Mutating a minibinder against a Smg homolog

The target is the Protein Smg homolog from Nitrosococcus oceani.

Target sequence: MKENVLDVLMYLFQNYMDSEVESQPTKESLEVELTEAGFHHAEIGKAFDWLEGLALLQQSEPRRFPVTNSSIRIFTLHEKEKLDTECRGFLLFLEQVGVLDSMTRELIIDRVMALEAEDFDLEHLKWVILMVLSHQPGQEAAYAWMEDLVFDEVSDLLH

Starting minibinder: SEEVAEAMEELHELIVLLVFVFDPNVPWDSVMEYTRIFNRFRDGEISLDDVRELEENTKDDIVKLLLKILLDGYARMRAELYAKALARNQ

This is the structural model for those sequences.
Amino acid sequence: MKENVLDVLMYLFQNYMDSEVESQPTKESLEVELTEAGFHHAEIGKAFDWLEGLALLQQSEPRRFPVTNSSIRIFTLHEKEKLDTECRGFLLFLEQVGVLDSMTRELIIDRVMALEAEDFDLEHLKWVILMVLSHQPGQEAAYAWMEDLVFDEVSDLLH
Amino acid sequence: SEEVAEAMEELHELIVLLVFVFDPNVPWDSVMEYTRIFNRFRDGEISLDDVRELEENTKDDIVKLLLKILLDGYARMRAELYAKALARNQ
Repeated sequence: MKENVLDVLMYLFQNYMDSEVESQPTKESLEVELTEAGFHHAEIGKAFDWLEGLALLQQSEPRRFPVTNSSIRIFTLHEKEKLDTECRGFLLFLEQVGVLDSMTRELIIDRVMALEAEDFDLEHLKWVILMVLSHQPGQEAAYAWMEDLVFDEVSDLLH
Repeated sequence: SEEVAEAMEELHELIVLLVFVFDPNVPWDSVMEYTRIFNRFRDGEISLDDVRELEENTKDDIVKLLLKILLDGYARMRAELYAKALARNQ
């Protein structure tokens, strides 16, 4: 079974991340577009639930997340089942280089654990992180503009 | 300056995330070296000219790539913030 919930999320990110259209698409219009793109209603519903959960967590204070004074985050058995060694190392590395703080790290872990996905890997984690960081309130247009800038330079140089 | 600092952090986040998206084999040590240079630049410990010199002299192709993207992105970011400041003060 493919990971259709994450595929819905990636489709939405790729098609609406850099949108110049200022009108907010309705949930109903997005559901129609996703159905026409080939996604099933169950997957679409789970994707919207996941996004709603993200929005609620970003509005509330992150005191729901474990507060740790340790410089090393200890993962539960359940978390290790989904986040393999490479994924966990990547999260810790991004915190070490200053991309994530501990609150954002915990938000990302929460959102990863909320996905019903088999074979979750580092590539999927990279997309979850990008979606979480791009959905921070009040920064959507600036972040999208900078993403477009970096994408053009990286594509040119790696070509 | 506060706007600049916030925009620099966002630029750094994008540079790191997107290089990992486009190059799954990027050496983490190279990203760390780039990050050390970025931190010194953000904190005012080195100048923009120092960053240009580091980009020109580094032998690490990934560090060189990341510094080139930083230099270009910083210039575009500063031009955008300047244009916003002019529009607000008219």

All structures and binding effects here are inferred by computation rather than observed in experiments.

Round 1 changes valine 31 to lysine in the binder's second helix. The starting design, our first parent, has no reliable modelled position on the target, so its contacts are unknown. The mutant is inferior by the score. It too lacks a trustworthy placement, leaving the loss unexplained.

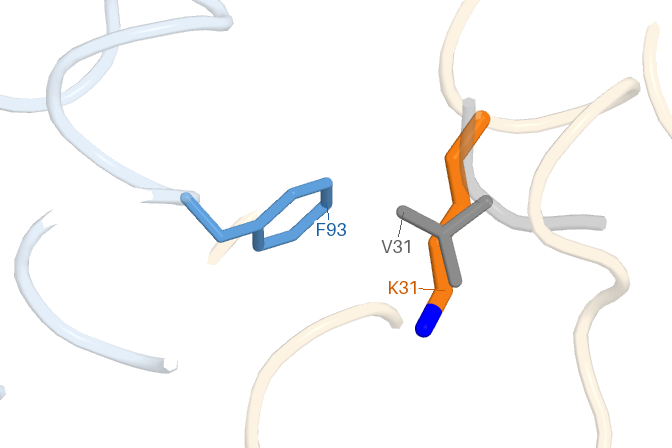
Valine 31 to lysine near target Phe93, with the old side chain gray, the new one orange and the target's residues blue. Here and below, any dashes link polar atoms that lie close in one sampled model; the text counts only contacts that most of the models share.

Round 2 pairs valine 16 to serine in the first helix with arginine 76 to valine in the fourth. The result is a predicted loss. One site becomes more polar and the other loses a charge, but without a dependable complex neither effect can be traced.

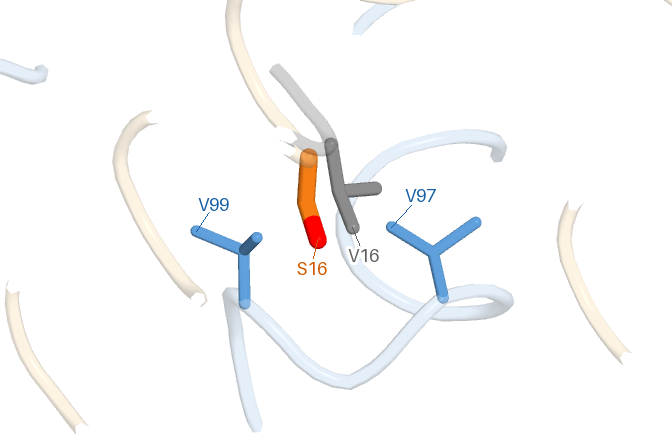
Valine 16 to serine beside target Val97 and Val99, with the old binder overlaid on the new pose.

Round 3 turns tryptophan 28 to aspartate in the second helix. This is predicted to diminish binding. Giving up a large aromatic surface may be the cost, though no reliable contacts support that reading.

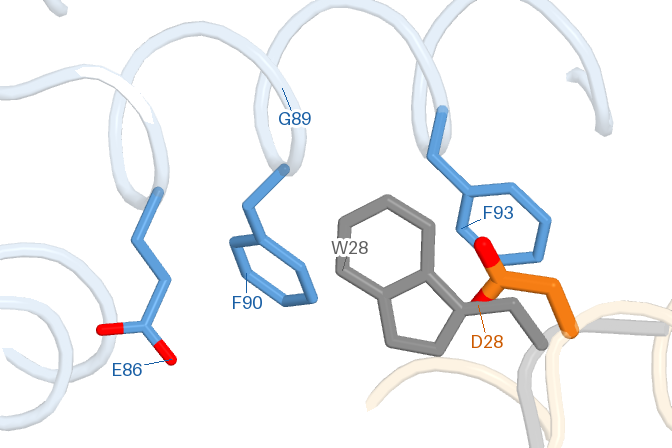
Tryptophan 28 to aspartate, with target Glu86, Gly89, Phe90 and Phe93.

Round 4 combines valine 21 to phenylalanine in the first helix with threonine 35 to valine in the second. The pair is inferior by the score. Despite the added hydrophobic surface, the binder's placement stays uncertain.

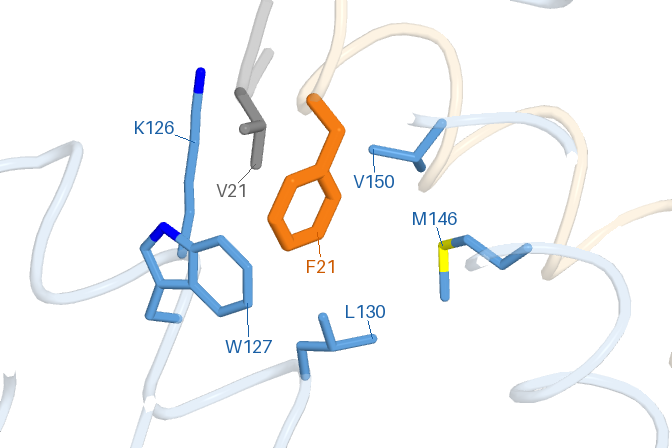
Valine 21 to phenylalanine near target Lys126, Trp127 and Leu130.

Round 5 changes isoleucine 69 to valine and glycine 73 to glutamate, both in the fourth helix. A predicted loss follows, with no dependable contacts to explain it. The starting design remains the parent.

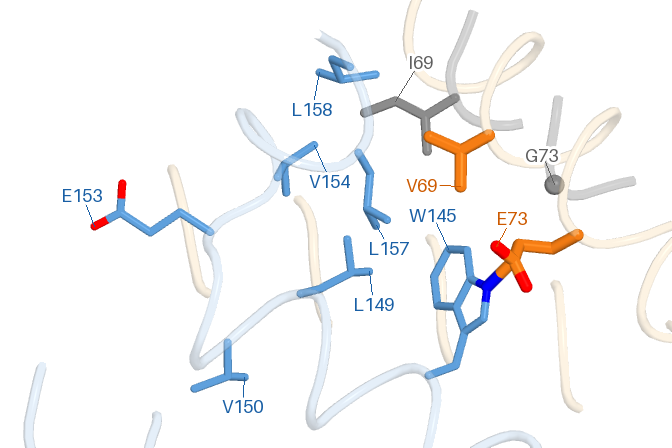
Isoleucine 69 to valine and glycine 73 to glutamate near target Trp145, Leu149, Val150 and Glu153.

Round 6 changes aspartate 61 to lysine and aspartate 72 to lysine on the same helix. The predicted gain is large, and this design becomes the parent. The binder now has a credible placement, with its Lys61 against target Leu157, while its Lys72 touches target Leu149 and forms a salt bridge with target Glu153. Positive charge probably suits this acidic stretch of the target better than negative charge, although neither mutation is tested alone.

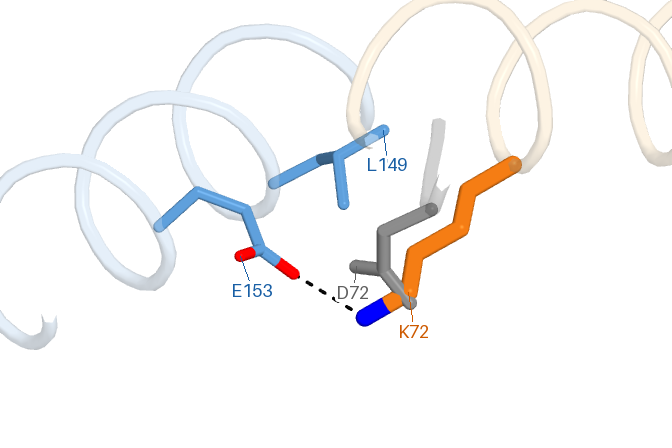
Aspartate 72 to lysine, with target Leu149 and Glu153.

Round 7 changes leucine 65 to phenylalanine and isoleucine 69 to tyrosine in the fourth helix. The leucine rests on target Glu153, Val154 and Leu157, and the isoleucine on target Leu149, Val150 and Glu153. The mutant is far inferior by the score and can no longer be placed reliably. One or both rings may be too bulky to fit between the helices.

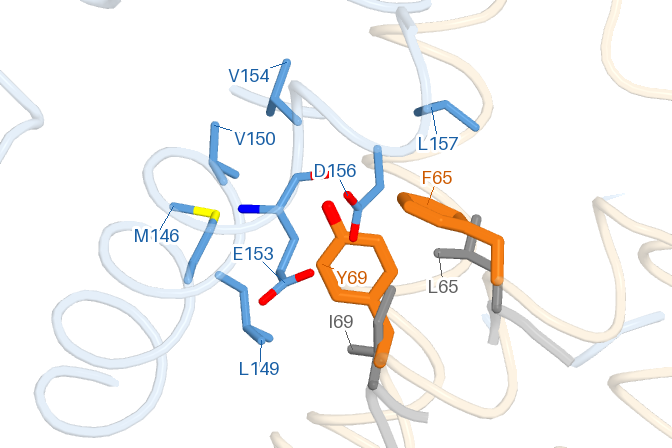
Leucine 65 to phenylalanine and isoleucine 69 to tyrosine near target Leu149, Val150, Glu153, Val154 and Leu157.

Round 8 takes isoleucine 69 to glycine, at its contact with target Leu149, Val150 and Glu153. This is predicted to be severely damaging, and the placement becomes uncertain. Glycine removes the side chain and tends to loosen helices, so both packing and helix stability may suffer.

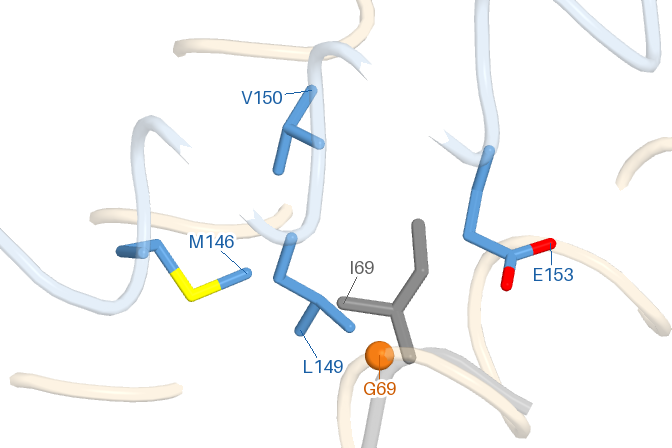
Isoleucine 69 to glycine, with target Met146, Leu149, Val150 and Glu153.

Round 9 turns leucine 65 to asparagine, where the leucine meets target Glu153, Val154 and Leu157. The mutation is predicted to be tolerated, and the parent stays. Asparagine keeps only target Leu157, while the binder's first helix trades contacts around target Tyr143 and Met146. The leucine's packing therefore seems dispensable.

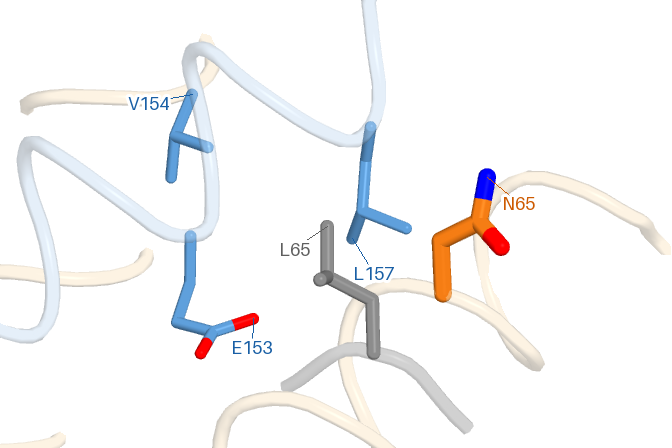
Leucine 65 to asparagine beside target Glu153, Val154 and Leu157.

Round 10 changes leucine 14 to phenylalanine at a first-helix site touching target Tyr143 and Met146. By the score the two designs are level, so the leucine stays. The ring additionally reaches target Leu130, Leu133 and Ser134, and other contacts appear elsewhere, but binder Leu65 leaves target Leu157. A wider footprint need not improve predicted binding.

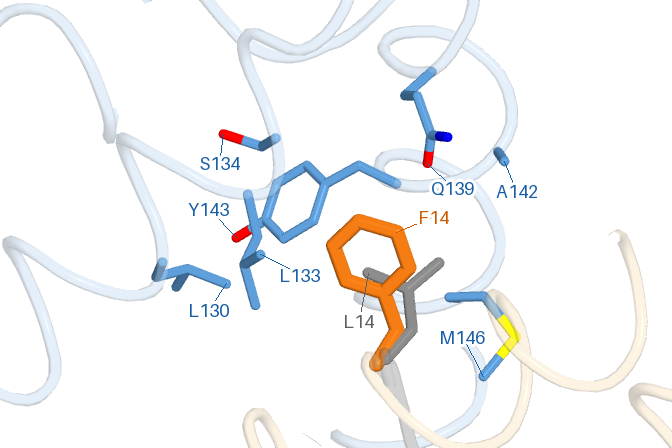
Leucine 14 to phenylalanine among target Leu130, Leu133, Ser134, Tyr143 and Met146.

Round 11 takes valine 31 to methionine, where the second helix leans on target Phe93. The predicted loss is large, and the complex is no longer reliably modelled. Since lysine also fared poorly here, the site may need a compact side chain.

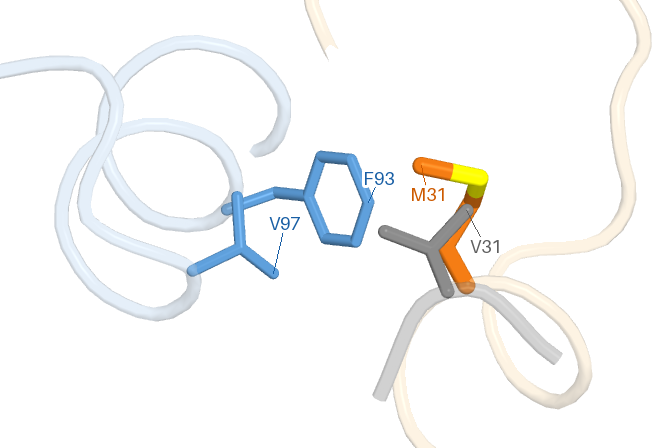
Valine 31 to methionine, with target Phe93 and Val97.

Round 12 changes glutamate 13 to lysine in the first helix, against target Val99. The mutant is slightly superior by the score and becomes the parent. Lysine touches the same valine, so the contacts do not explain this small edge.

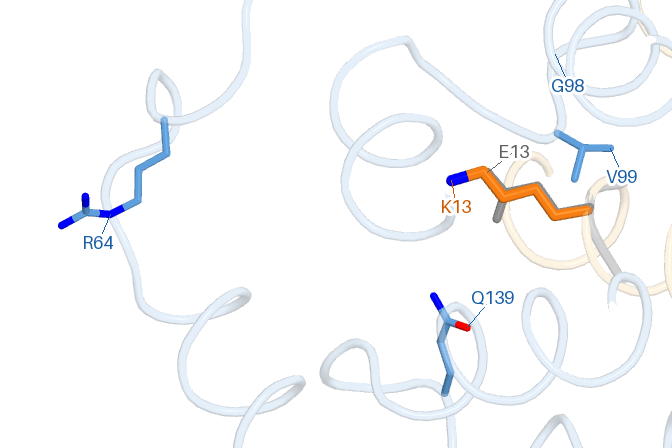
Glutamate 13 to lysine, with target Arg64, Gly98, Val99 and Gln139.

Round 13 pairs glutamate 10 to asparagine with aspartate 23 to valine. The glutamate, in the first helix, meets target Gln139, and the aspartate, in a loop, only grazes target Val154. The pair is predicted to boost binding, and both mutations carry forward. Binder Asn10 retains target Gln139 and binder Val23 settles onto target Val154, though binder Met32 loses target Val97. Replacing a charge with a nonpolar group beside a valine plausibly helps, but the credit cannot be divided.

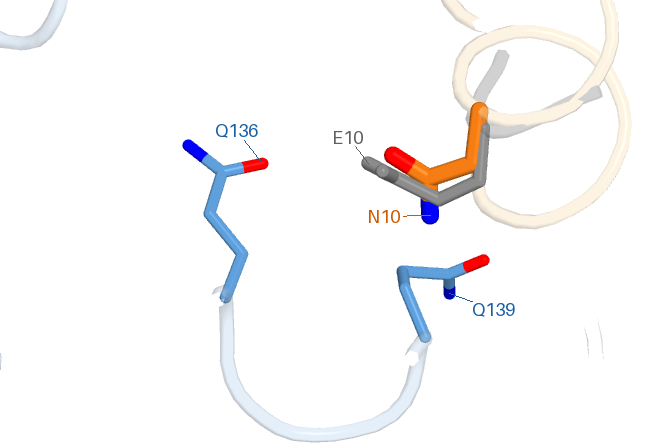
Glutamate 10 to asparagine near target Gln136 and Gln139.

Round 14 changes asparagine 10 to serine and valine 16 to isoleucine, first-helix sites touching target Gln139 and Val99 respectively. Predicted binding hardly moves, and neither is kept. Serine hydrogen-bonds to target Gln139 and isoleucine adds target Val97, suggesting that both sites accept similar chemistry in a different size.

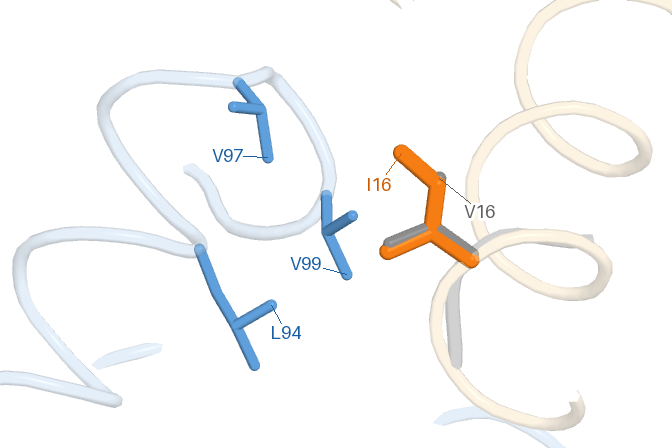
Valine 16 to isoleucine, with target Leu94, Val97 and Val99.

Round 15 combines asparagine 10 to lysine with phenylalanine 22 to methionine. The asparagine meets target Gln139, and the phenylalanine, ending the first helix, meets target Glu147, Val150 and Val154. The pair is predicted to be neutral, leaving the parent unchanged. Lysine merely brushes target Pro137, Gly138 and Gln139, methionine exchanges target Val154 for Phe151, and binder Glu80 leaves target Trp145. Both sites appear permissive, unless opposing effects cancel.

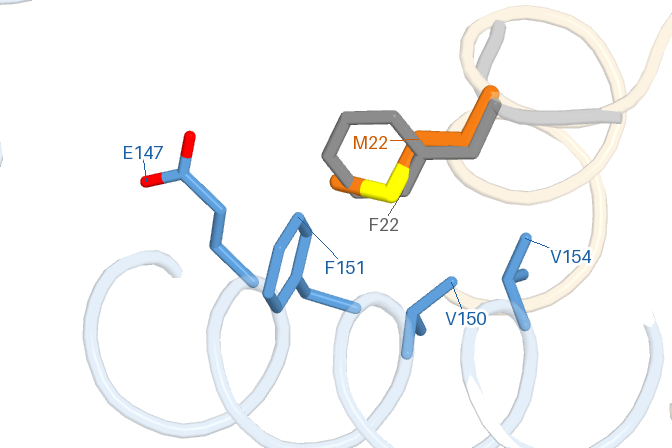
Phenylalanine 22 to methionine beside target Glu147, Val150, Phe151 and Val154.

Round 16 turns leucine 17 to isoleucine, where the first helix lies on target Ile129, Leu130 and Leu133. The mutation is predicted to be advantageous and joins the parent. Isoleucine has the same partners, while binder Met32 regains target Val97 and binder Leu14 loses target Met146. Branching nearer the backbone may fit this hydrophobic patch better.

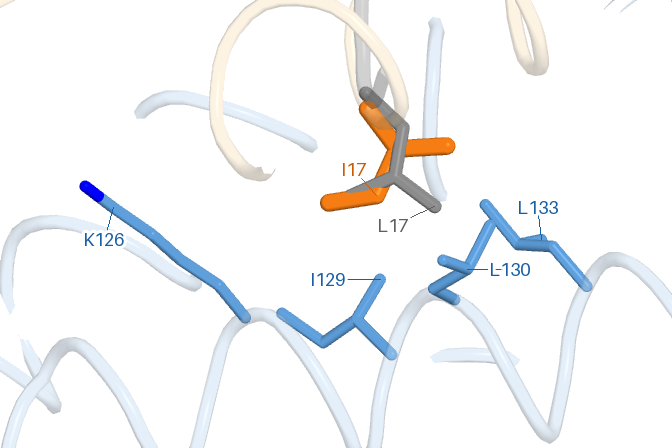
Leucine 17 to isoleucine, with target Lys126, Ile129, Leu130 and Leu133.

Round 17 changes phenylalanine 22 to lysine and tryptophan 28 to tyrosine. In this parent, the phenylalanine touches target Glu147 and the tryptophan covers target Gly89, Phe90 and Phe93. There is no clear predicted gain or loss, so the parent stands. Lysine forms a salt bridge with target Glu147, tyrosine keeps both target phenylalanines but not Gly89, and binder Met32 loses target Val97. The new charge pair may offset the reduced packing.

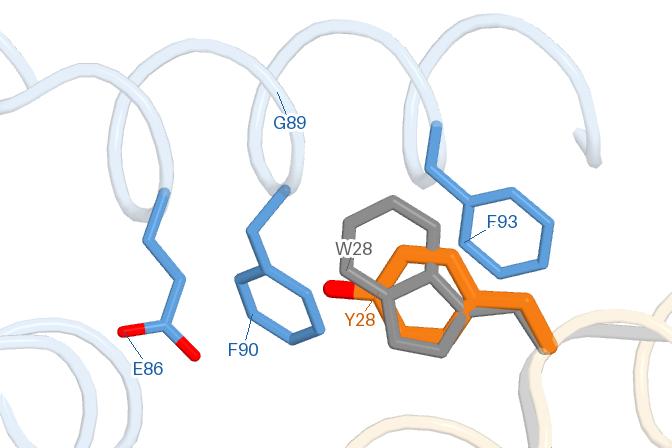
Tryptophan 28 to tyrosine, with target Glu86, Gly89, Phe90 and Phe93.

The best design comes from round 16. It carries Asn10, Lys13, Ile17, Val23, Lys61 and Lys72, has a confidently modelled interface, and is far superior to the start by the score.

Final sequence: SEEVAEAMENLHKLIVILVFVFVPNVPWDSVMEYTRIFNRFRDGEISLDDVRELEENTKDKIVKLLLKILLKGYARMRAELYAKALARNQ

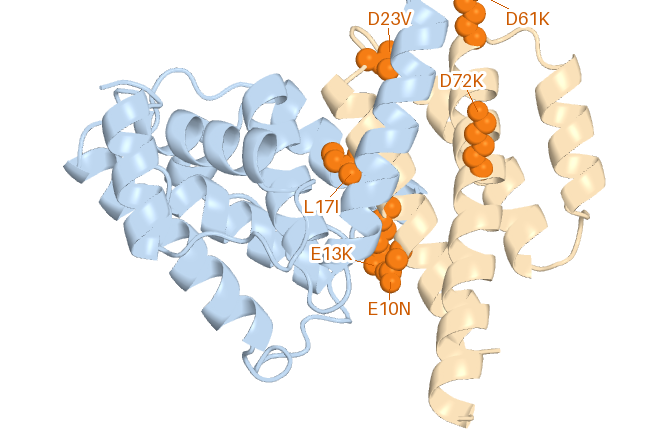
The final complex, with the target pale blue, the binder pale orange and the side chains that differ from the start as orange spheres.

The predictions favor a broad hydrophobic face on the binder's first helix. Binder Ile17 lies on target Ile129, Leu130 and Leu133, where it is preferred over leucine, and binder Leu14, Leu18, Phe20 and Val21 extend that face. On the second helix, they favor a compact valine at 31 against target Phe93 and apparently an aromatic ring at 28 over target Phe90 and Phe93.

Along the target helix from Leu149 to Leu157, they favor a medium aliphatic side chain at binder position 69 and lysines at 61 and 72, the latter paired with target Glu153. Valine at binder position 23, facing target Val154, is favored together with asparagine at 10, and lysine has a slight edge at 13. Binder positions 10, 14, 22 and 65 seem to allow some variety. The predictions argue against long side chains at 31, aspartate at 28, glycine at 69, aromatic rings at both 65 and 69, and the pair of aspartates at 61 and 72.